Biochemist: The target is a flavin reductase like domain-containing protein from Alphaproteobacteria, with this sequence: MTRTTPRTTPATATQTKTEAGSEDLRHMFREAMASLAATACLVTAREGDRRLGRTVTATFSLNVNPPRILVSVAATSALAAMVQRKGAFSFAMLAEDQATVADAFAGKTAAERRFEHGDWAQWSSGHPRLLGAVASMDCVVAGEIELEGHILFVGAPHQMALDAGRPPLVWHHRRYNSVQPL

The starting design is a 63-residue minibinder: MSEAKRRANLRRLVAFLKRVLPNTGSMSPEEYDRYIDRLAEAILDGVVTGNWPAVAAEFGYNN

The predicted pose of the binder on its target:
């Protein structure tokens, strides 16, 4: 049984004006994007004794052969500057039981105390490796481009760890969620 | 973002993507150009809409 709720739409407006003005369209798009589920991820790096990191969902699989991942980092951040200097970064897809790590690296914990959350090792490169993640990658930077206040880093992973049986931590409607098969 | 600025950003992205994702011969030149164009559009839309920075801004909305 299909139920349809009629919408009140003016019969004379079939153009973009009847959908919304430009400001209304931006608002609707922002709300729609909050409905787009995404795995919470981390970008981290190390330089000497300093470790930096940030929670992101702005990731993109660019290619499989060769493997390339794209991550977006605020251009003015200390993390972006460190990744530029090192030419490398570490990446992790968080598991459902790692919400406190996601919160810490999203800004709820001061930058210098963020690595107190989660269990950490190092890649052979020295970059941080979060244990227990769904997937993690040690990347060299294959390229970068700055657009609209962000630096997009293309990572070429040279080491990976995968625990595909672990459920991911999902960001949806500004909340952490787990997933269930249908 | 203005149409002129969007076009300039797309040209920069296309040139960048061609450098980091060279055509290894698995695609015709036309297929490769369309793939790169679609990818550039998708990436720029992510940047412009704020969804990619939305993690930091929406998670920590204090920033």
């Amino acid at each position: 049984m299909t139920r349809t709720t009629p919408r009140t739409t003016p019969a004379t407006a079939t153009q973009t004006k009847t959908e919304a003005g430009s400001e209304d369209l931006r608002h609707m798009f922002r709300e729609a994007m909050a409905s787009l589920a995404a795995t919470a991820c981390l970008v981290t790096a190390r330089e000497g004794d300093r470790r930096l990191g940030r929670t992101v969902t702005a990731t993109f699989s660019l290619n499989v052969n060769p493997p390339r991942i794209l991550v977006s980092v605020a251009a003015t951040s200390a993390l972006a500057a460190m990744v530029q200097r090192k030419g490398a970064f570490s990446f992790a897809m968080l598991a459902e039981d790692q919400a406190t790590v996601a919160d810490a690296f999203a800004g709820k914990t001061a930058a210098e105390r963020r690595f107190e959350h989660g269990d950490w090792a190092q890649w052979s490169s020295g970059h941080p490796r979060l244990l227990g993640a769904v997937a993690s990658m040690d990347c060299v930077v294959a390229g970068e481009i700055e657009l609209e206040g962000h630096i997009l880093f293309v990572g070429a992973p040279h080491q990976m760890a995968l625990d595909a049986g672990r459920p991911p931590l999902v960001w949806h409607h500004r909340r952490y969620n787990s997933v269930q098969p249908l | 973002m203005s149409e002129a600025k969007r076009r300039a950003n797309l040209r920069r992205l296309v040139a960048f993507l061609k450098r980091v994702l060279p055509n290894t011969g698995s695609m015709s030149p036309e297929e490769y150009d369309r793939y790169i164009d679609r990818l550039a559009e998708a990436i720029l839309d992510g940047v412009v809409t704020g969804n990619w920075p939305a993690v930091a801004a929406e998670f920590g909305y204090n920033n």

Where do they meet?

Structural biologist: Mostly on the target's strands. Binder helix 1 lays Leu13 and Phe16 over a patch that includes target Ile145, Leu147 and Val154, while binder Lys5 and Asn9 engage target Glu148. Binder helices 2 and 3 gather around target Phe60. These structures and the binding effects that follow are plausible, but all are computed rather than measured.

Biochemist: Would the L17V variant be expected to bind less well than the starting design?

Structural biologist: No, better binding is expected. Neither leucine nor valine at this helix 1 position touches the target steadily, but the pose shifts. Binder Leu21 trades target Arg68 for Pro66, binder Tyr35 moves its hydrogen bond from the target's Leu62 backbone to Asn63, and binder Trp52 reaches target Thr59. The benefit is presumably indirect. This variant becomes the parent sequence.

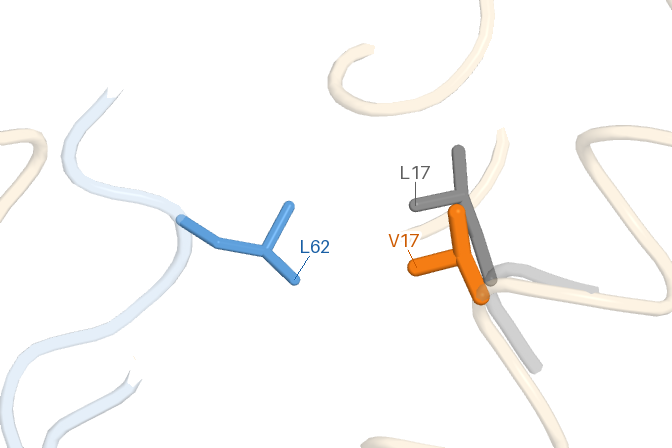
L17V near target Leu62, with the old side chain gray, the new one orange and the target blue. In every panel, a dashed line is a polar contact in that particular model; the description keeps to bonds found in a majority of the models.

Biochemist: Could A57H+N62H weaken the interaction?

Structural biologist: Unlikely; it is predicted to stay similar. These binder positions, in helix 3 and the tail, have no lasting target contact before or after, which may explain the tolerance. Binder Trp52 does let go of target Thr59. The parent sequence is unchanged.

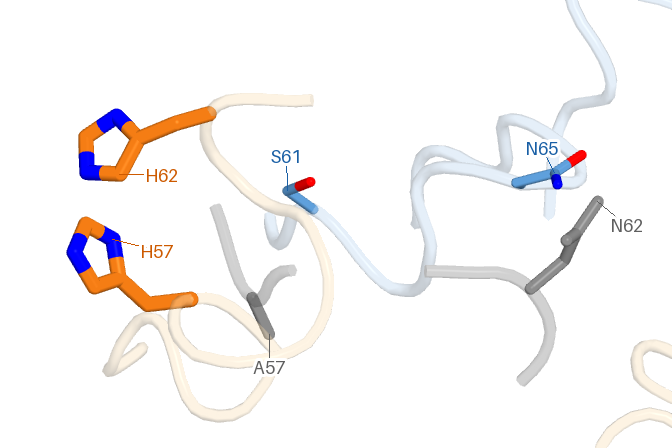
A57H+N62H with target Ser61 and Asn65.

Biochemist: How would you categorise N51L+W52F: affinity-enhancing, affinity-reducing or affinity-neutral?

Structural biologist: Strongly affinity-reducing, by prediction, with no reliable placement on the target. In the parent sequence, binder loop residue Asn51 rests against target Leu36, and binder Trp52 in helix 3 spans target Ala58, Thr59, Phe60 and Leu70. A smaller ring probably cannot cover that surface, although the loop mutation may share the blame.

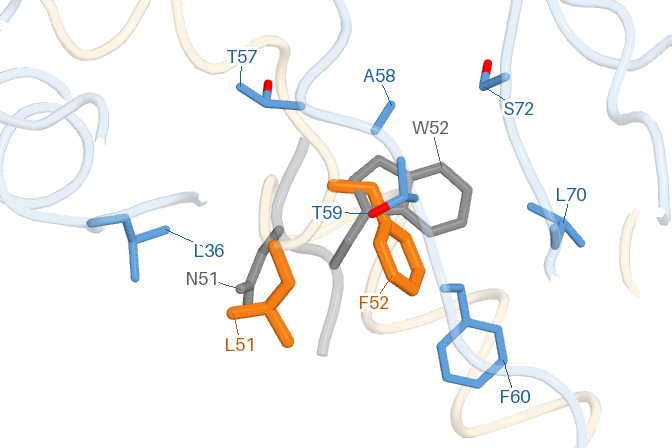
N51L+W52F laid onto the parent sequence's pose, with target Leu36, Ala58, Phe60 and Leu70.

Biochemist: Would I43Y be a step backward for this binder?

Structural biologist: Yes, predicted binding worsens greatly, and no dependable pose emerges. Binder Ile43, in helix 2, sits against target Phe60 and Leu70. That greasy spot plausibly lacks both room for a tyrosine ring and a partner for its hydroxyl.

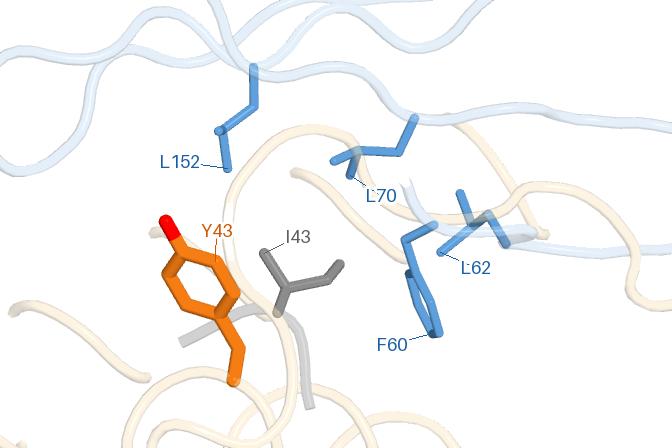
I43Y laid onto the parent sequence's pose, with target Phe60, Leu62, Leu70 and Leu152.

Biochemist: Does the L21W variant show enhanced affinity over the parent sequence?

Structural biologist: No, computed affinity is sharply diminished. In the binder loop after helix 1, leucine touches target Leu62, Asn63 and Pro66; tryptophan keeps Asn63 and Pro66 but loses Leu62. Binder Leu39 also leaves target Leu62, and binder Trp52 exchanges target Thr59 for Ser72. The bulky ring may keep the binder from settling here.

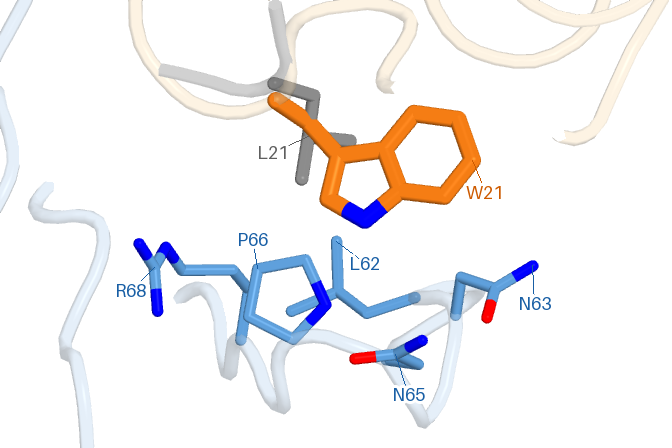
L21W with target Leu62, Asn63 and Pro66.

Biochemist: Would F16Y+I43V be expected to bind less well than the parent sequence?

Structural biologist: Yes, much weaker binding is predicted, and the binder's position becomes uncertain. Binder Phe16 lies across target Gly143, Glu144, Ile145 and Val154, where an added hydroxyl could be costly to bury. Valine at binder position 43 offers less hydrocarbon to target Phe60 and Leu70. Either mutation, or both, could be responsible.

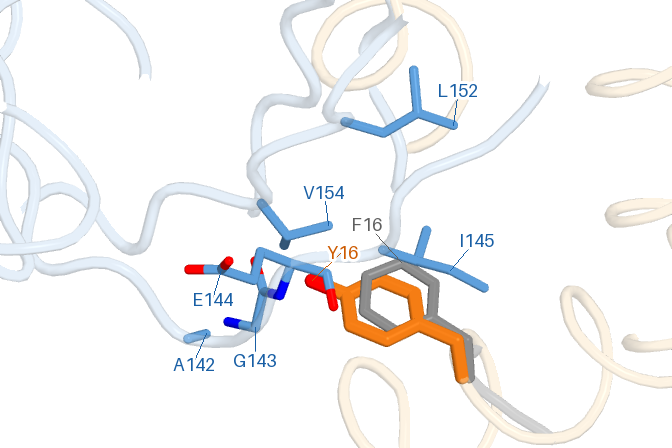
F16Y laid onto the parent sequence's pose, with target Gly143, Glu144, Ile145 and Val154.

Biochemist: Could F16L+P53V weaken the interaction?

Structural biologist: Yes, it is expected to. Binder Leu16 still meets target Gly143, Glu144 and Ile145, but not Val154. In helix 3, binder position 53 switches from target Phe60 to Leu36. Binder Val20 gains a backbone hydrogen bond to target Arg68, while binder Tyr35 loses its bond to target Asn63. Leucine's shorter reach may matter, but this pair does not isolate it.

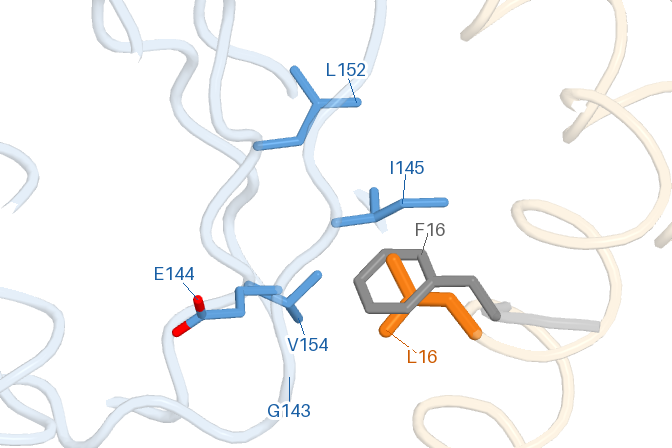
F16L with target Gly143, Glu144, Ile145 and Val154.

Biochemist: Is K5R+L21K affinity-enhancing, affinity-reducing or affinity-neutral?

Structural biologist: Affinity-enhancing, as modelled. Binder Arg5 preserves helix 1's salt bridge to target Glu148. Binder Lys21 still leans on target Leu62 and adds hydrogen bonds to that residue's backbone and to target Asn63. Lysine's hydrocarbon stem and polar tip seem suited to this mixed surface, though neither mutation can be credited alone. Other contacts rearrange: binder Val20 replaces binder Leu39 on target Leu62, and binder Val47 and Trp52 reach target His150 and Leu152, respectively. Both mutations join L17V in the parent sequence.

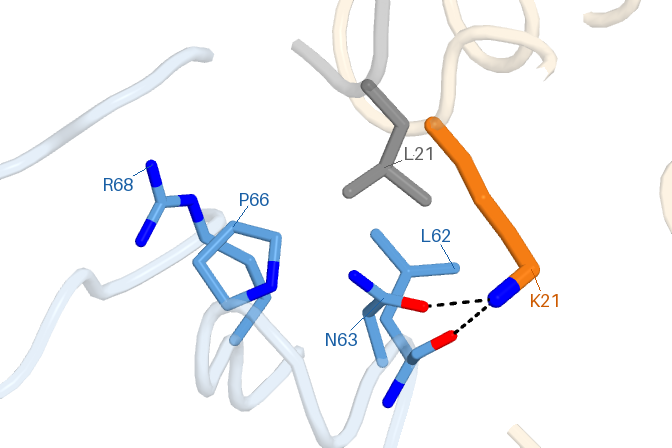
L21K with target Leu62, Asn63, Pro66 and Arg68.

Biochemist: Would G46A be a step backward?

Structural biologist: No, a predicted step forward. This helix 2 position makes no persistent target contact with either residue, although binder Trp52 now touches target Ser72. Alanine favors helices more than glycine does, so it may steady the binder's fold. The parent sequence takes on G46A.

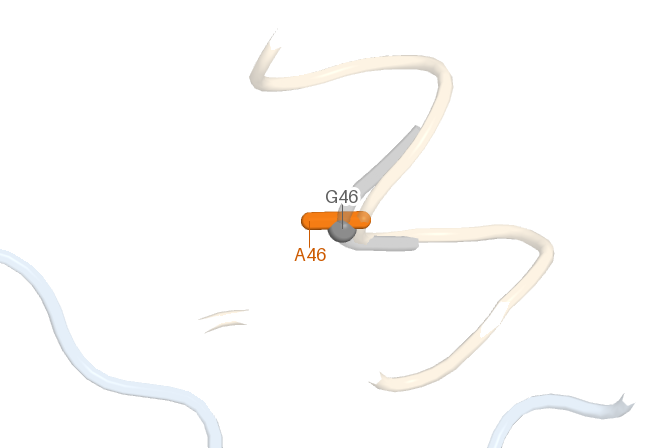
G46A, with no target residue close enough to be drawn.

Biochemist: Does K21R+L39I show enhanced affinity over the parent sequence?

Structural biologist: No, modelled affinity is greatly diminished. Binder Arg21 keeps the hydrogen bond to target Asn63 but loses the one to the target's Leu62 backbone. In helix 2, binder Leu39 rests on target Phe60, whereas isoleucine merely grazes target Leu62. Binder Val20, Val47 and Trp52 also lose hydrophobic contacts. Both mutations preserve chemical class, so shape probably matters at one or both positions.

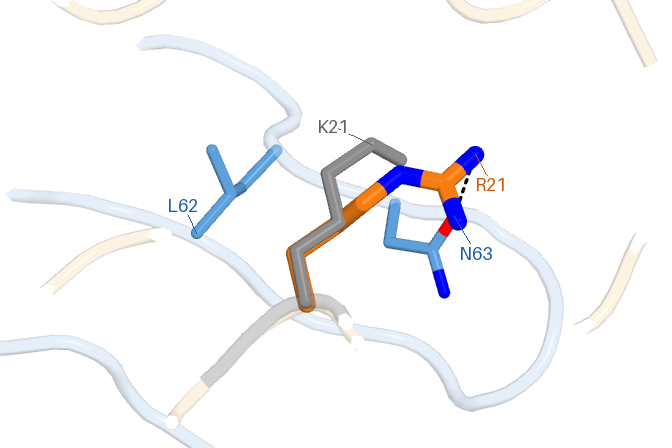
K21R with target Leu62 and Asn63.

Biochemist: Would V48I+V55F be expected to bind less well than the parent sequence?

Structural biologist: Yes, weaker binding is expected. Binder position 48, in helix 2, only brushes target Glu148 either way, and binder position 55, in helix 3, stays against target Phe60. Both side chains grow, but the contacts do not explain the decline.

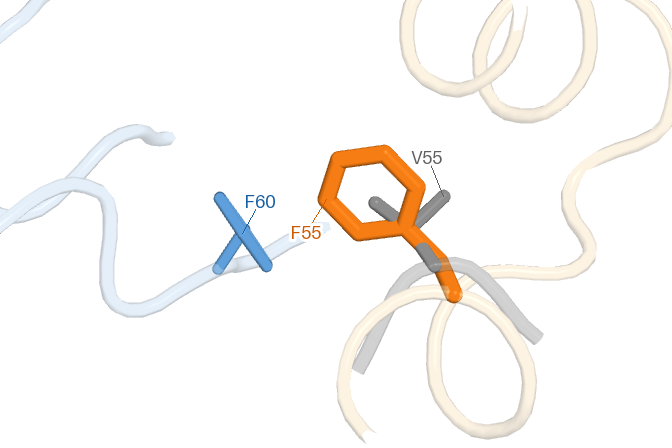
V55F with target Phe60.

Biochemist: Could M1E+N9W weaken the interaction?

Structural biologist: Yes, the predicted weakening is large. At the binder's N-terminus, Met1 touches target Glu148, while glutamate does not and may be repelled by its like charge. In helix 1, binder Trp9 lies against target Glu146 and Leu147 but lacks asparagine's hydrogen bond to target Glu148. Both mutations remove a contact with that glutamate, and their effects cannot be separated.

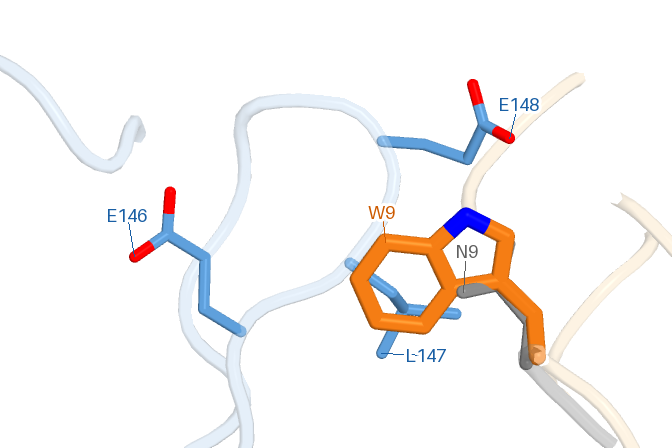
N9W with target Glu146, Leu147 and Glu148.

Biochemist: How would you categorise L39F: enhancing, reducing or neutral for affinity?

Structural biologist: Affinity-reducing, in the predictions. Binder Phe39 keeps target Phe60 and adds target Leu62. However, helix 3's contacts change: binder Ala56 replaces binder Phe59 on target Phe60, and binder Trp52 loses target Ser72. The larger ring may gain its contact at its neighbors' expense.

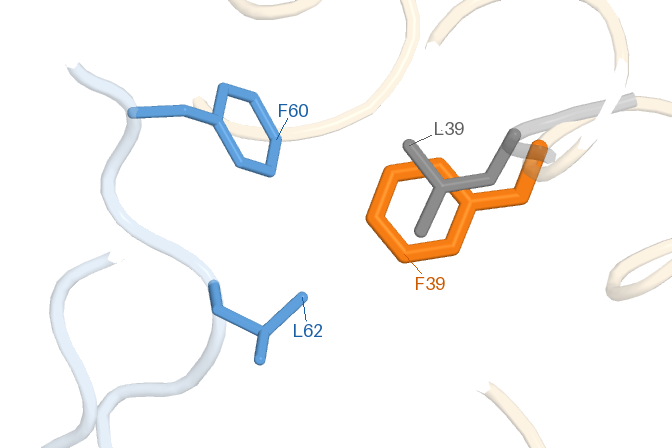
L39F with target Phe60 and Leu62.

Biochemist: Would F16D be a step backward?

Structural biologist: Yes, computed binding worsens severely, leaving no trustworthy pose. The binder gives up the ring covering target Gly143, Glu144, Ile145 and Val154. Aspartate is small and charged, so it would probably leave that patch uncovered or force a carboxylate to shed water against a largely nonpolar surface.

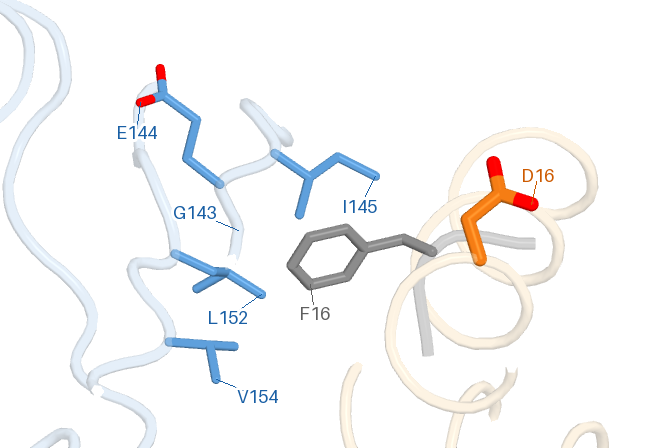
F16D laid onto the parent sequence's pose, with target Gly143, Glu144, Ile145 and Val154.

Biochemist: Does N9M show enhanced affinity over the parent sequence?

Structural biologist: No, predicted affinity is diminished. Binder Met9 touches target Leu147 and Glu148, but cannot donate asparagine's hydrogen bond to the latter. This mutation comes alone, and tryptophan here loses the same bond, which suggests that the polar link is worth more than added hydrophobic bulk.

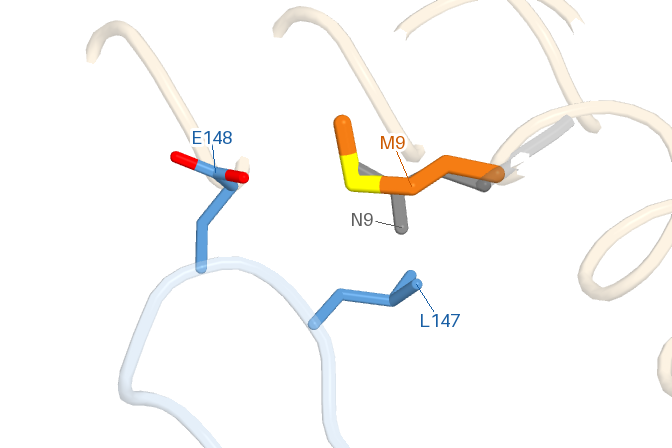
N9M with target Leu147 and Glu148.

Biochemist: Would F16I be expected to bind less well than the parent sequence?

Structural biologist: Yes, weaker binding is predicted. Binder Ile16 retains target Ile145 but loses Gly143, Glu144 and Val154. New packing by binder Lys21 on target Asn63, and binder Ile43 on target Leu70, apparently does not compensate. Hydrophobicity alone seems insufficient where a flat ring can spread across the strand.

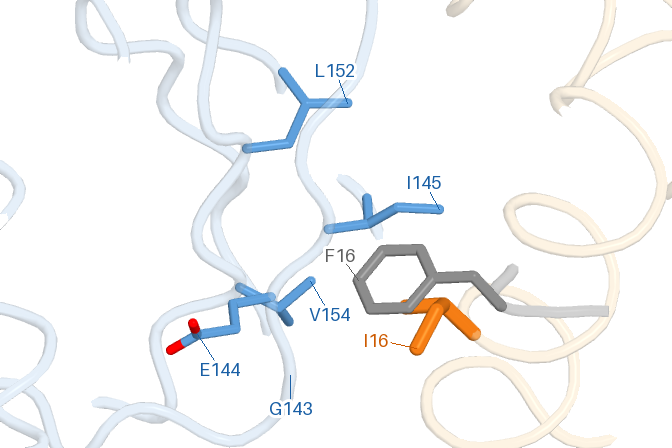
F16I with target Gly143, Glu144, Ile145 and Val154.

Biochemist: Could T49E weaken the interaction?

Structural biologist: Yes, weakening is expected. Binder Thr49, in helix 2, has no stable target contact in the parent sequence, while glutamate reaches target Phe29. An aromatic ring offers little to offset desolvating a charge, so that contact may cost more than it returns.

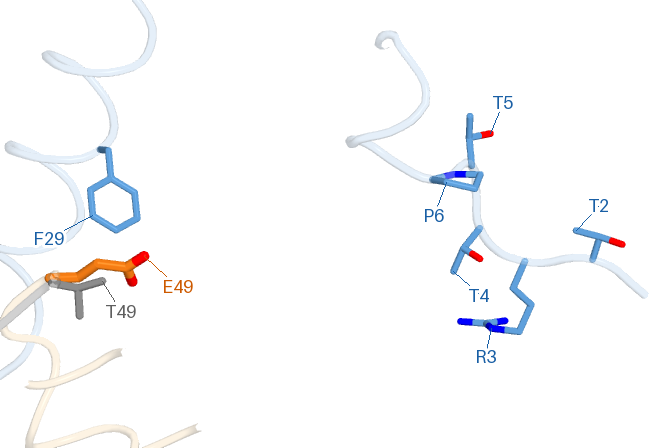
T49E with target Phe29 and the target's Thr2 to Pro6 stretch.

Biochemist: Which design comes out best overall?

Structural biologist: The one carrying K5R+L17V+L21K+G46A. Its interface is confidently modelled, and it is predicted to bind far better than the starting design. Its sequence is: MSEARRRANLRRLVAFVKRVKPNTGSMSPEEYDRYIDRLAEAILDAVVTGNWPAVAAEFGYNN

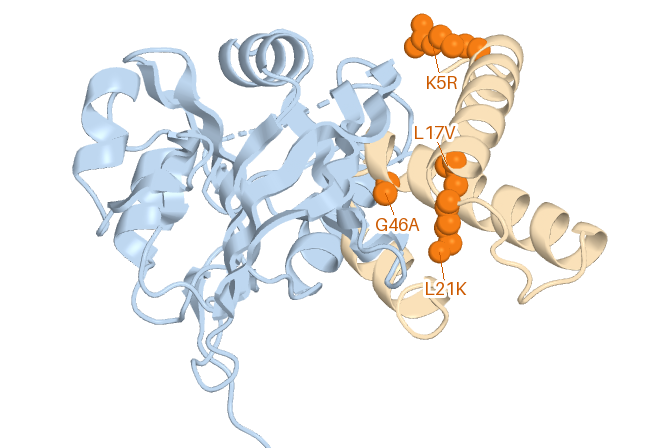
The whole final complex, with the target pale blue, the binder pale orange and the side chains of K5R+L17V+L21K+G46A as orange spheres.

Biochemist: What does this target want from a binder?

Structural biologist: The predictions favor closely fitted hydrophobic side chains bordered by polar links. Binder position 16 does best with phenylalanine over target Gly143, Ile145 and Val154. Around target Phe60, they favor binder Leu39 and, on evidence from paired mutations, Trp52 and Val55. Toward target Glu148, they favor asparagine at binder position 9, alongside a positive charge at 5. Lysine at binder position 21, introduced together with Arg5, appears to suit target Leu62 and Asn63. Binder Val17 and Ala46 seem to help indirectly.

The predictions disfavor aromatic bulk at binder positions 21, 39 and 43, aliphatic or acidic replacements at 16, hydrophobic replacements at 9, and glutamate at 49.